# Shaping a minibinder against an HD-GYP domain-containing protein

Our target is an HD-GYP domain-containing protein from Bordetella pertussis.

Target sequence: PRGQPRRRAGAPALPAIEPLLADKPQHRVEWGDNKPAVERDDPRNALGFDMKLPAYRQDMGELHNLSIRRGTLTDEDRFAINDHIVQTLIMLKQLPWPRHLERVPDIAANHHEKMDGTGYPRRLPGEALHLTERVMAVADVFEALTAADRPYKLPKTLSESLRIMAVMCKERHLDTELYLYFLRSRIWLAYAQQHMNPSQIDDVDIEALARIAQG

Starting binder: MPDIDLTKEQLRRAVRSGRPILRDADGRPIVYVEPIAGFVVIEFPDDPDNPLILPATLSDRALVLVNGRVVEVERDPDGRIVLPRSSRSIRVR

Folding the sequences together gives this model.
């Protein structure tokens, strides 16, 4: 059921020019019996997922994908990525965890949840996120922003990465107090000196960033 | 006297081991210690929803949750932290 990343029907070479294709019913892959139990009202949804299914499992229409892929993922692609986390949580919850590791499934699944409750896969309110989950979210975002191994993209500088995180706090995606602690304790500096290219390490105005995060 | 009395060396050893269990003289778990990307998470077996967070440098300030909000707590000059949701105290010396 999980697609990663997205699938084109028959994986054909794009028929990009001949002739311009209109979206047609046969370009769409129906869910059928493969409908994942991720919507709030699905009686099969025992774990409390709150994700919106796209109308189709895949929409291969050239016009559909061209019209909405400028700068963003299609709904189908985004769902496939997010569903990976759903399947991971289902799998992890089936394992017998010792008491001191019982939080592992939630930590693995919840670090994409947002403090304002608009994250995934369960749209948990920020108050429901355990402190360790919030720590993981900050760490994961910082690592993702500073990584130099992404194709087709110059890596972000340290100050750019921290500013994006400050804006995420302002937008209530990350825990602001945790970000301020991360920032002021200079945890990011130790990471940068050990793991980032020197060309990425620029001057950081901590109090300017703190003002953004709190704004 | 603190309810839980740890040294920085005990915590550093625990961090190197991954999620270790620190035990009292009777063998009962007193804390679990987990490193996460420059943070050290200290979990209490009898109150797992209310961990204590320190930076890996084991500096003076720690983090806890109070009513769903992250709050910094200070260590006194002896290294003691009084946990706001319990009568428990922990020292890291």
């Amino acid at each position: 059921p999980r697609g990663q990343p997205r699938r084109r029907a028959g994986a054909p070479a794009l028929p990009a020019i001949e002739p311009l294709l209109a979206d047609k019913p046969q370009h769409r892959v129906e869910w059928g019996d493969n409908k994942p139990a991720v919507e709030r009202d699905d009686p099969r949804n025992a774990l409390g997922f709150d994700m919106k299914l796209p109308a189709y499992r895949q929409d291969m229409g050239e016009l559909h994908n061209l019209s909405i892929r400028r700068g963003t993922l299609t709904d189908e692609d985004r769902f496939a990525i997010n569903d990976h986390i759903v399947q991971t949580l289902i799998m992890l919850k089936q394992l017998p965890w010792p008491r001191h590791l019982e939080r592992v499934p939630d930590i693995a699944a919840n670090h994409h949840e947002k403090m304002d409750g608009t994250g995934y896969p369960r749209r948990l309110p920020g108050e429901a996120l355990h402190l360790t989950e919030r720590v993981m979210a900050v760490a994961d975002v910082f690592e993702a922003l500073t990584a130099a191994d992404r194709p087709y993209k110059l890596p972000k500088t340290l100050s750019e990465s921290l500013r994006i995180m400050a804006v995420m706090c302002k937008e209530r995606h990350l825990d602001t107090e945790l970000y301020l602690y991360f920032l002021r304790s200079r945890i990011w500096l130790a990471y940068a000196q050990q793991h980032m290219n020197p060309s990425q390490i620029d001057d950081v105005d901590i109090e300017a960033l703190a003002r953004i995060a709190q704004g | 006297m603190p309810d839980i009395d740890l040294t920085k060396e005990q915590l550093r050893r625990a961090v190197r081991s991954g999620r270790p269990i620190l035990r009292d003289a009777d063998g009962r778990p007193i804390v679990y210690v987990e490193p996460i990307a420059g943070f050290v998470v200290i979990e209490f077996p009898d109150d797992p929803d209310n961990p204590l967070i320190l930076p890996a440098t084991l500096s003076d300030r720690a983090l806890v949750l109070v009513n769903g909000r992250v709050v910094e707590v200070e260590r006194d000059p002896d290294g003691r932290i009084v946990l706001p949701r319990s009568s428990r105290s922990i020292r890291v010396r």

Every structure and outcome here is computed rather than measured, so real binding may differ.

## The hydrophobic patch and its edges

We begin with I21Y, F39W and G68E, and predicted affinity decreases relative to the starting binder, our working design. The binder's Phe39 originally nestles among target Val135, Leu178, Tyr181, Phe182 and Ile187. Its Ile21 grazes target His100, and its Gly68 makes a backbone hydrogen bond to target Arg134. The variant cannot be placed reliably, so we have no new contacts to inspect. Tryptophan may crowd the hydrophobic patch, but any of the replacements could be responsible.

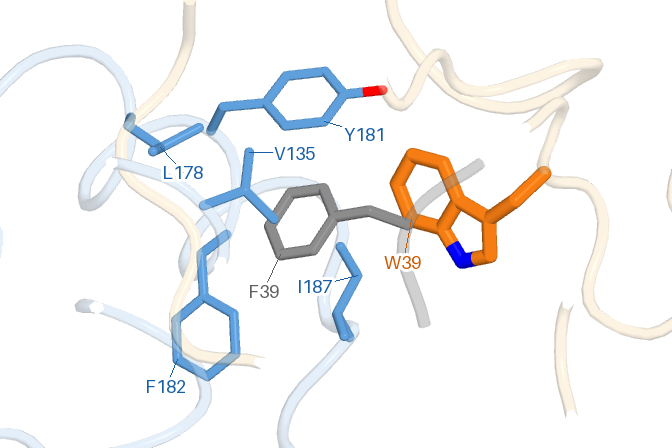
F39W laid onto the earlier pose, with the old side chain gray, the new one orange, and target Val135, Leu178, Tyr181, Phe182 and Ile187 blue. Each close-up shows one of several predicted models, with close polar atoms joined by dashes; only those that persist from model to model count as bonds in the text.

When you put I53F and L63G into the binder, its modelled affinity falls. Binder Ile53 rests against target Leu131 and Val135, and binder Leu63 against target Tyr181. The new arrangement is uncertain, but plausibly we are wedging a ring into one spot while stripping nonpolar cover from another.

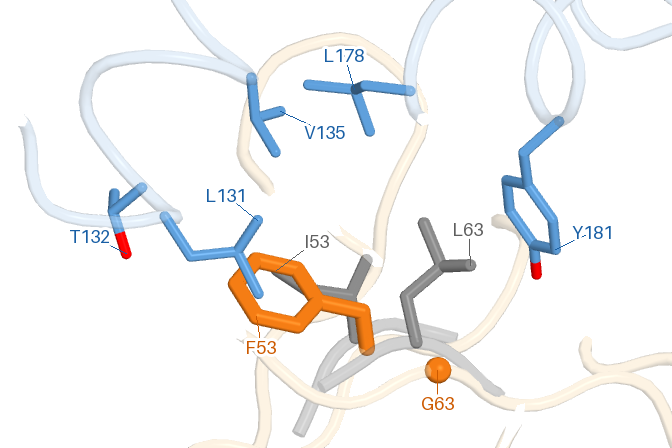
I53F and L63G laid onto the earlier pose, near target Leu131, Val135 and Tyr181.

With I21S, V41Q and G68D, the predicted association seems to deteriorate. The binder's Ile21 and Val41 only brush target His100 and Thr132, respectively, and both become polar. Binder Gly68 gives way to an acid again. You might expect that to suit target Arg134, but glycine allows backbone shapes that its hydrogen bond may need. Without a dependable structure, that remains a guess.

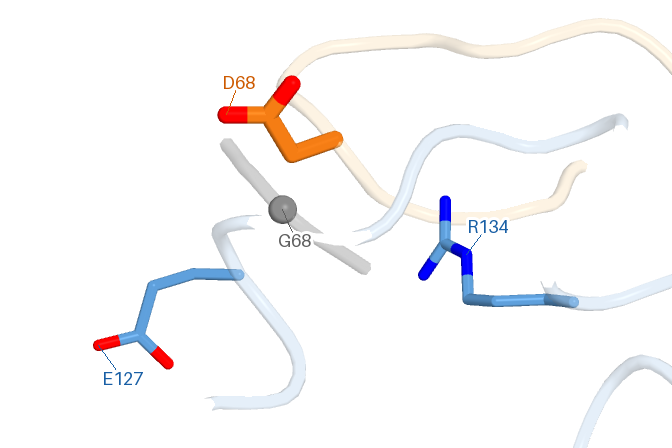
G68D beside target Glu127 and Arg134.

Where do Y32N and D49L leave us? Computed affinity is diminished versus the working design. Binder Tyr32 leans on target His100, while binder Asp49 lightly touches target His130. We cannot tell where the variant sits, though losing a broad aromatic ring could be costly, as could leaving a greasy leucine on a loop.

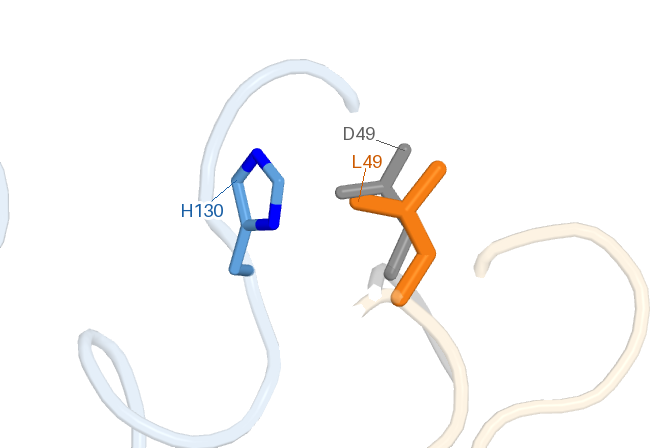
D49L beside target His130.

The next variant, A37V with F39S, is predicted to be the weaker binder. Binder Ala37 touches target Ala139, and valine adds some bulk there. Serine, small and polar, seems a poor substitute for the binder's Phe39 in the hydrophobic patch, but this step neither separates the replacements nor yields a trustworthy pose. We still hold the starting sequence.

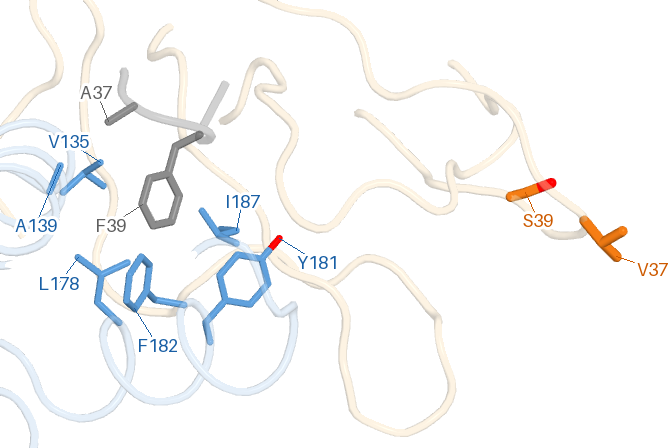
F39S and A37V laid onto the earlier pose, near target Val135, Ala139, Tyr181 and Phe182.

## The helix around target Val135 and Ala139

Following A37I, T57D and E74V, predicted affinity increases over the working design. Where the binder's alanine meets only target Ala139, Ile37 also reaches target Glu143 and Tyr191. A longer nonpolar side chain can cover an aromatic ring and the carbon stem of a glutamate. Binder positions 57 and 74 make no lasting contact before or after, so Ile37 is the likeliest contributor, although it is not tested alone.

Elsewhere, binder Asp49 settles against target His130 as binder Pro48 and Pro51 let go of it. We carry all three replacements forward.

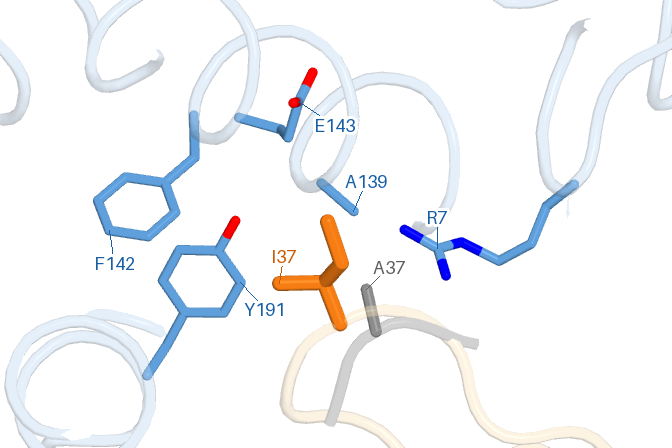
A37I among target Ala139, Phe142, Glu143 and Tyr191.

Put Y32S, I37V and L65W into this binder, and expected affinity falls sharply. The binder loses the ring that meets target His100, shortens the side chain reaching target Glu143 and Tyr191, and swaps the leucine against target Leu131 for something much bulkier. No reliable pose emerges, so lost coverage and crowding are both only possibilities.

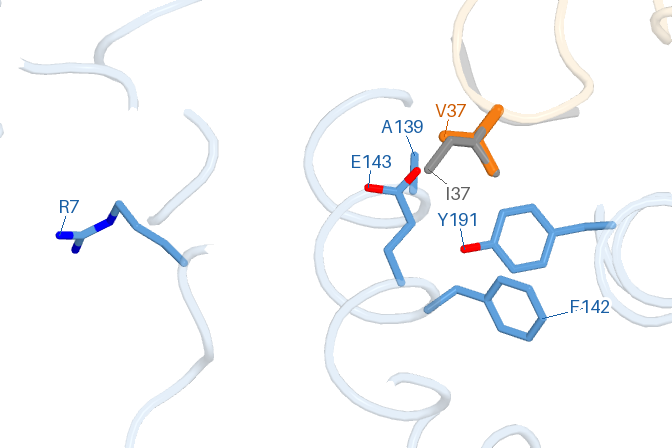
I37V among target Ala139, Phe142, Glu143 and Tyr191.

With P35D and I36M, the modelled association seems to deteriorate greatly. Binder Ile36 lies against target Val135 and Met136; methionine keeps the former but trades the latter for target Thr132. Binder position 35 has no stable contact either way. That modest shift hardly explains so large a loss. Perhaps rigid proline and branched isoleucine help hold the strand in shape, and we keep both.

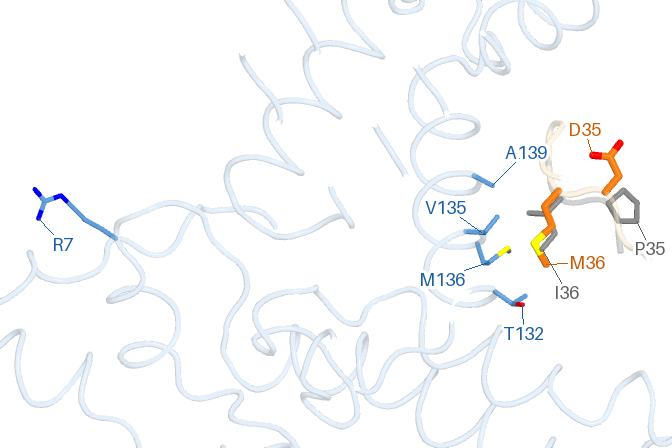
I36M and P35D with target Thr132, Val135, Met136 and Ala139.

Now D3E and I53V: predicted affinity is improved over the working design. Binder Val53 touches target Leu131 and Val135 just as isoleucine does, and binder position 3 forms no persistent contact in either version. Binder Ile21 now rests against target His100. The smaller valine may let the surfaces settle together, though the contacts do not establish why. Both replacements stay.

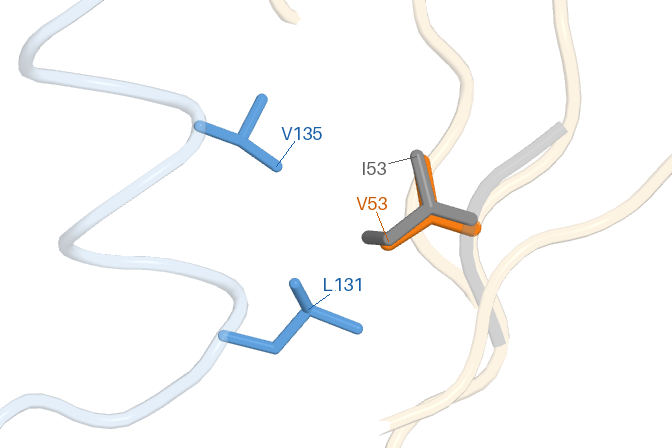
I53V beside target Leu131 and Val135.

## The loops around target His100 and His130

Versus the working design, the variant with E43T and D49S is probably the stronger binder, by prediction. Notice what it gives up: binder Glu43 hydrogen-bonds to target Thr132, and binder Asp49 forms a salt bridge with target Arg103 while touching target His130. The new Thr43 has no regular partner, and the new Ser49 makes a backbone hydrogen bond to that histidine.

Around them, binder Tyr32 gains a hydrogen bond to target His100, binder Asp46 gains a backbone hydrogen bond to target Arg99, and binder Pro48 tucks against target His100. The binder's Ile21 and Val41 lose their contacts. My reading is that a better seated loop outweighs the salt bridge, which often contributes little when exposed to water. We adopt both replacements.

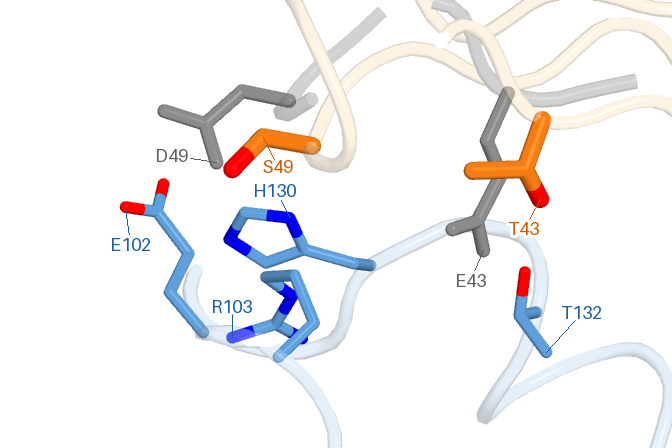
D49S and E43T with target Glu102, Arg103, His130 and Thr132.

## The patch around target Tyr181

After F39W, S49G and N67R, computed affinity decreases against the working design. Binder Trp39 meets the same target residues as phenylalanine, which by now include Val138. Binder Gly49 keeps the backbone bond to target His130, and binder position 67 remains unengaged. Binder Pro48 does lose touch with target Arg103, but the contacts explain little. A strained fit for tryptophan or a floppier loop could contribute.

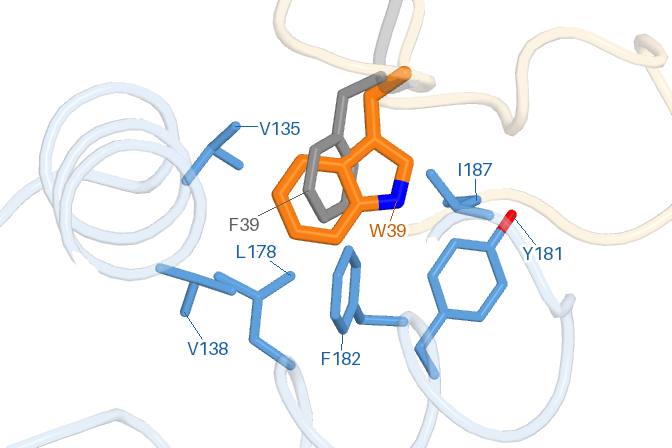
F39W among target Val135, Val138, Leu178, Tyr181, Phe182 and Ile187.

When you introduce F39L and V70R, predicted affinity falls steeply, and the binder has no dependable placement. Leucine is hydrophobic, but may not fill the patch as the flat ring of binder Phe39 does. Binder Val70 lies against target Glu177, so arginine looks attractive on paper, yet any charge pairing fails to rescue this combination.

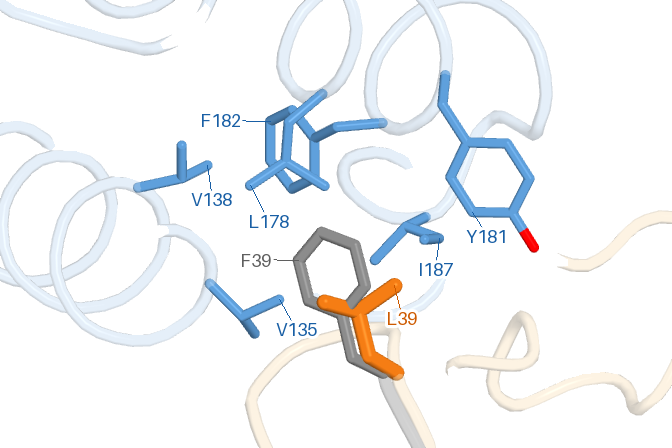
F39L laid onto the earlier pose, near target Val135, Val138, Tyr181 and Phe182.

With F39I, P48E and R61Y, the computed association seems to deteriorate badly. Besides its phenylalanine, the binder loses Pro48, which sits against target His100, Glu102 and Arg103; a glutamate there might be repelled by target Glu102. Binder Arg61 makes a backbone hydrogen bond to target Tyr181, which tyrosine could in principle preserve, but the new pose is too uncertain to say.

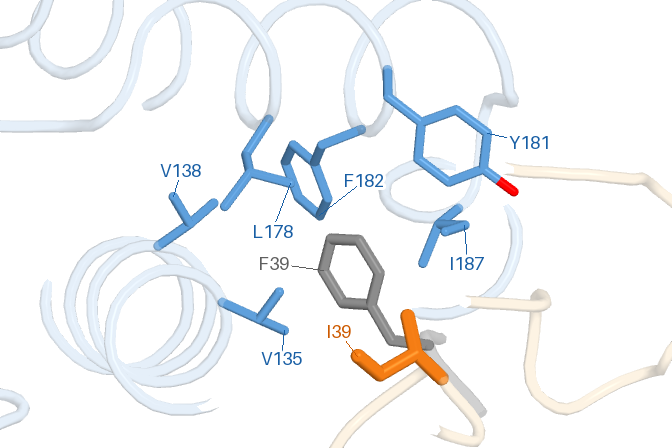
F39I among target Val135, Val138, Leu178, Tyr181, Phe182 and Ile187.

## From target Tyr191 to His130

For I37Y with V53W, predicted affinity is greatly diminished versus the working design. Binder Ile37 fits against target Ala139, Glu143 and Tyr191, and binder Val53 against target Leu131 and Val135. Large rings may overfill either site, though we have no credible structure to check. This echoes the earlier step containing I53F.

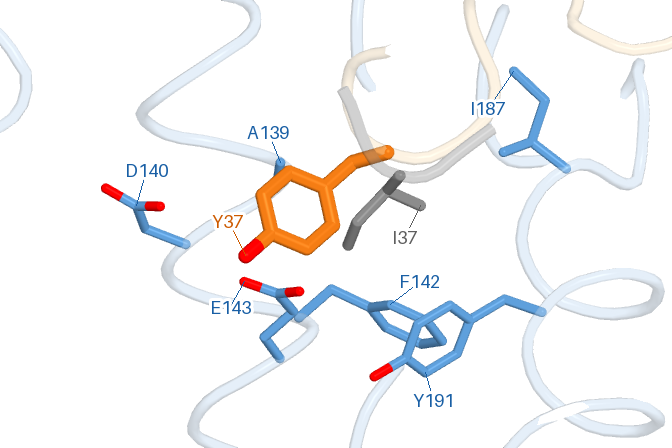
I37Y laid onto the earlier pose, near target Ala139, Phe142, Glu143 and Tyr191.

Compared with the working design, the variant with I37A and S49D is expected to be the weaker binder. Both replacements restore starting residues. Binder Ala37 touches only target Ala139, while binder Asp49 regains its salt bridge to target Arg103 and rests on target His130 without the backbone bond. The binder's hydrogen bonds from Tyr32 and Asp46 disappear, as does the contact of its Pro48 with target Glu102. This supports our reading of binder Ile37 and Ser49, without telling us which matters more, and we retain them.

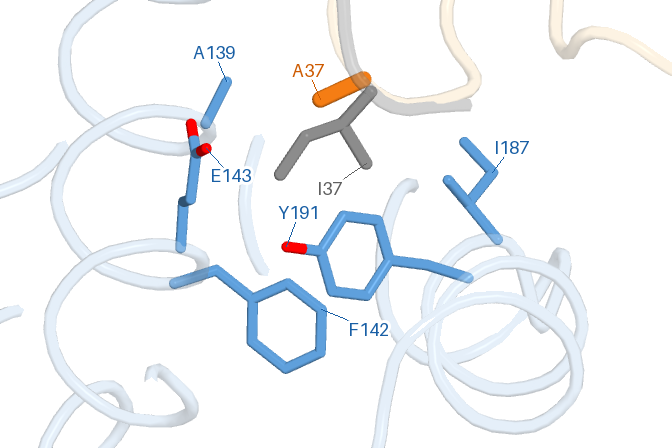
I37A among target Ala139, Phe142, Glu143 and Tyr191.

## The whole interface

The best design overall carries D3E, A37I, E43T, D49S, I53V, T57D and E74V. It is predicted to bind far better than the starting binder, with a confidently modelled interface.

Final sequence: MPEIDLTKEQLRRAVRSGRPILRDADGRPIVYVEPIIGFVVITFPDDPSNPLVLPADLSDRALVLVNGRVVEVVRDPDGRIVLPRSSRSIRVR

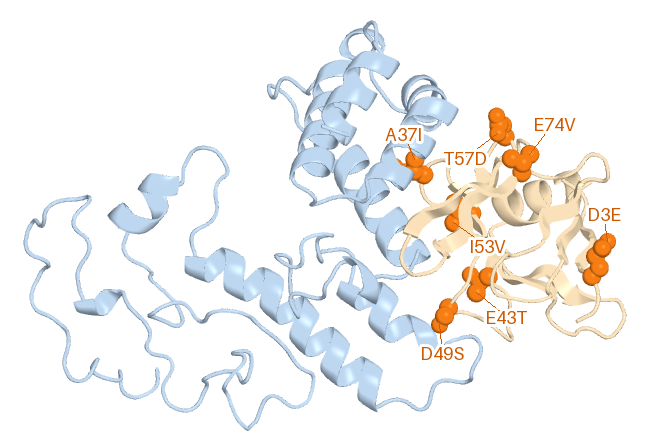
The final complex, with the target pale blue, the binder pale orange, and side chains that differ from the start as orange spheres.

So what does this target want? Because the replacements come in groups, the preference at each position is an inference. The predictions favor a hydrophobic center built on binder Phe39, facing target Val135, Val138, Leu178, Tyr181, Phe182 and Ile187. Around it, they favor branched, moderately sized binder side chains: Ile36 against target Val135 and Met136, Ile37 reaching from target Ala139 to Glu143 and Tyr191, Val53 against target Leu131 and Val135, and Leu63 against target Tyr181.

At the edges, they favor an aromatic hydrogen-bonding partner, binder Tyr32, for target His100. They also favor a binder loop with Pro48 and a small, neutral Ser49, accompanied by Thr43, that makes backbone hydrogen bonds to target Arg99 and His130. Glycine stays at binder position 68, beside target Arg134.

The predictions disfavor every combination tried that replaces the binder's Phe39, Tyr32 or Gly68, or puts an aromatic ring at its position 37 or 53. On this surface, they appear to reward a close fit more than extra bulk or an extra charge pair.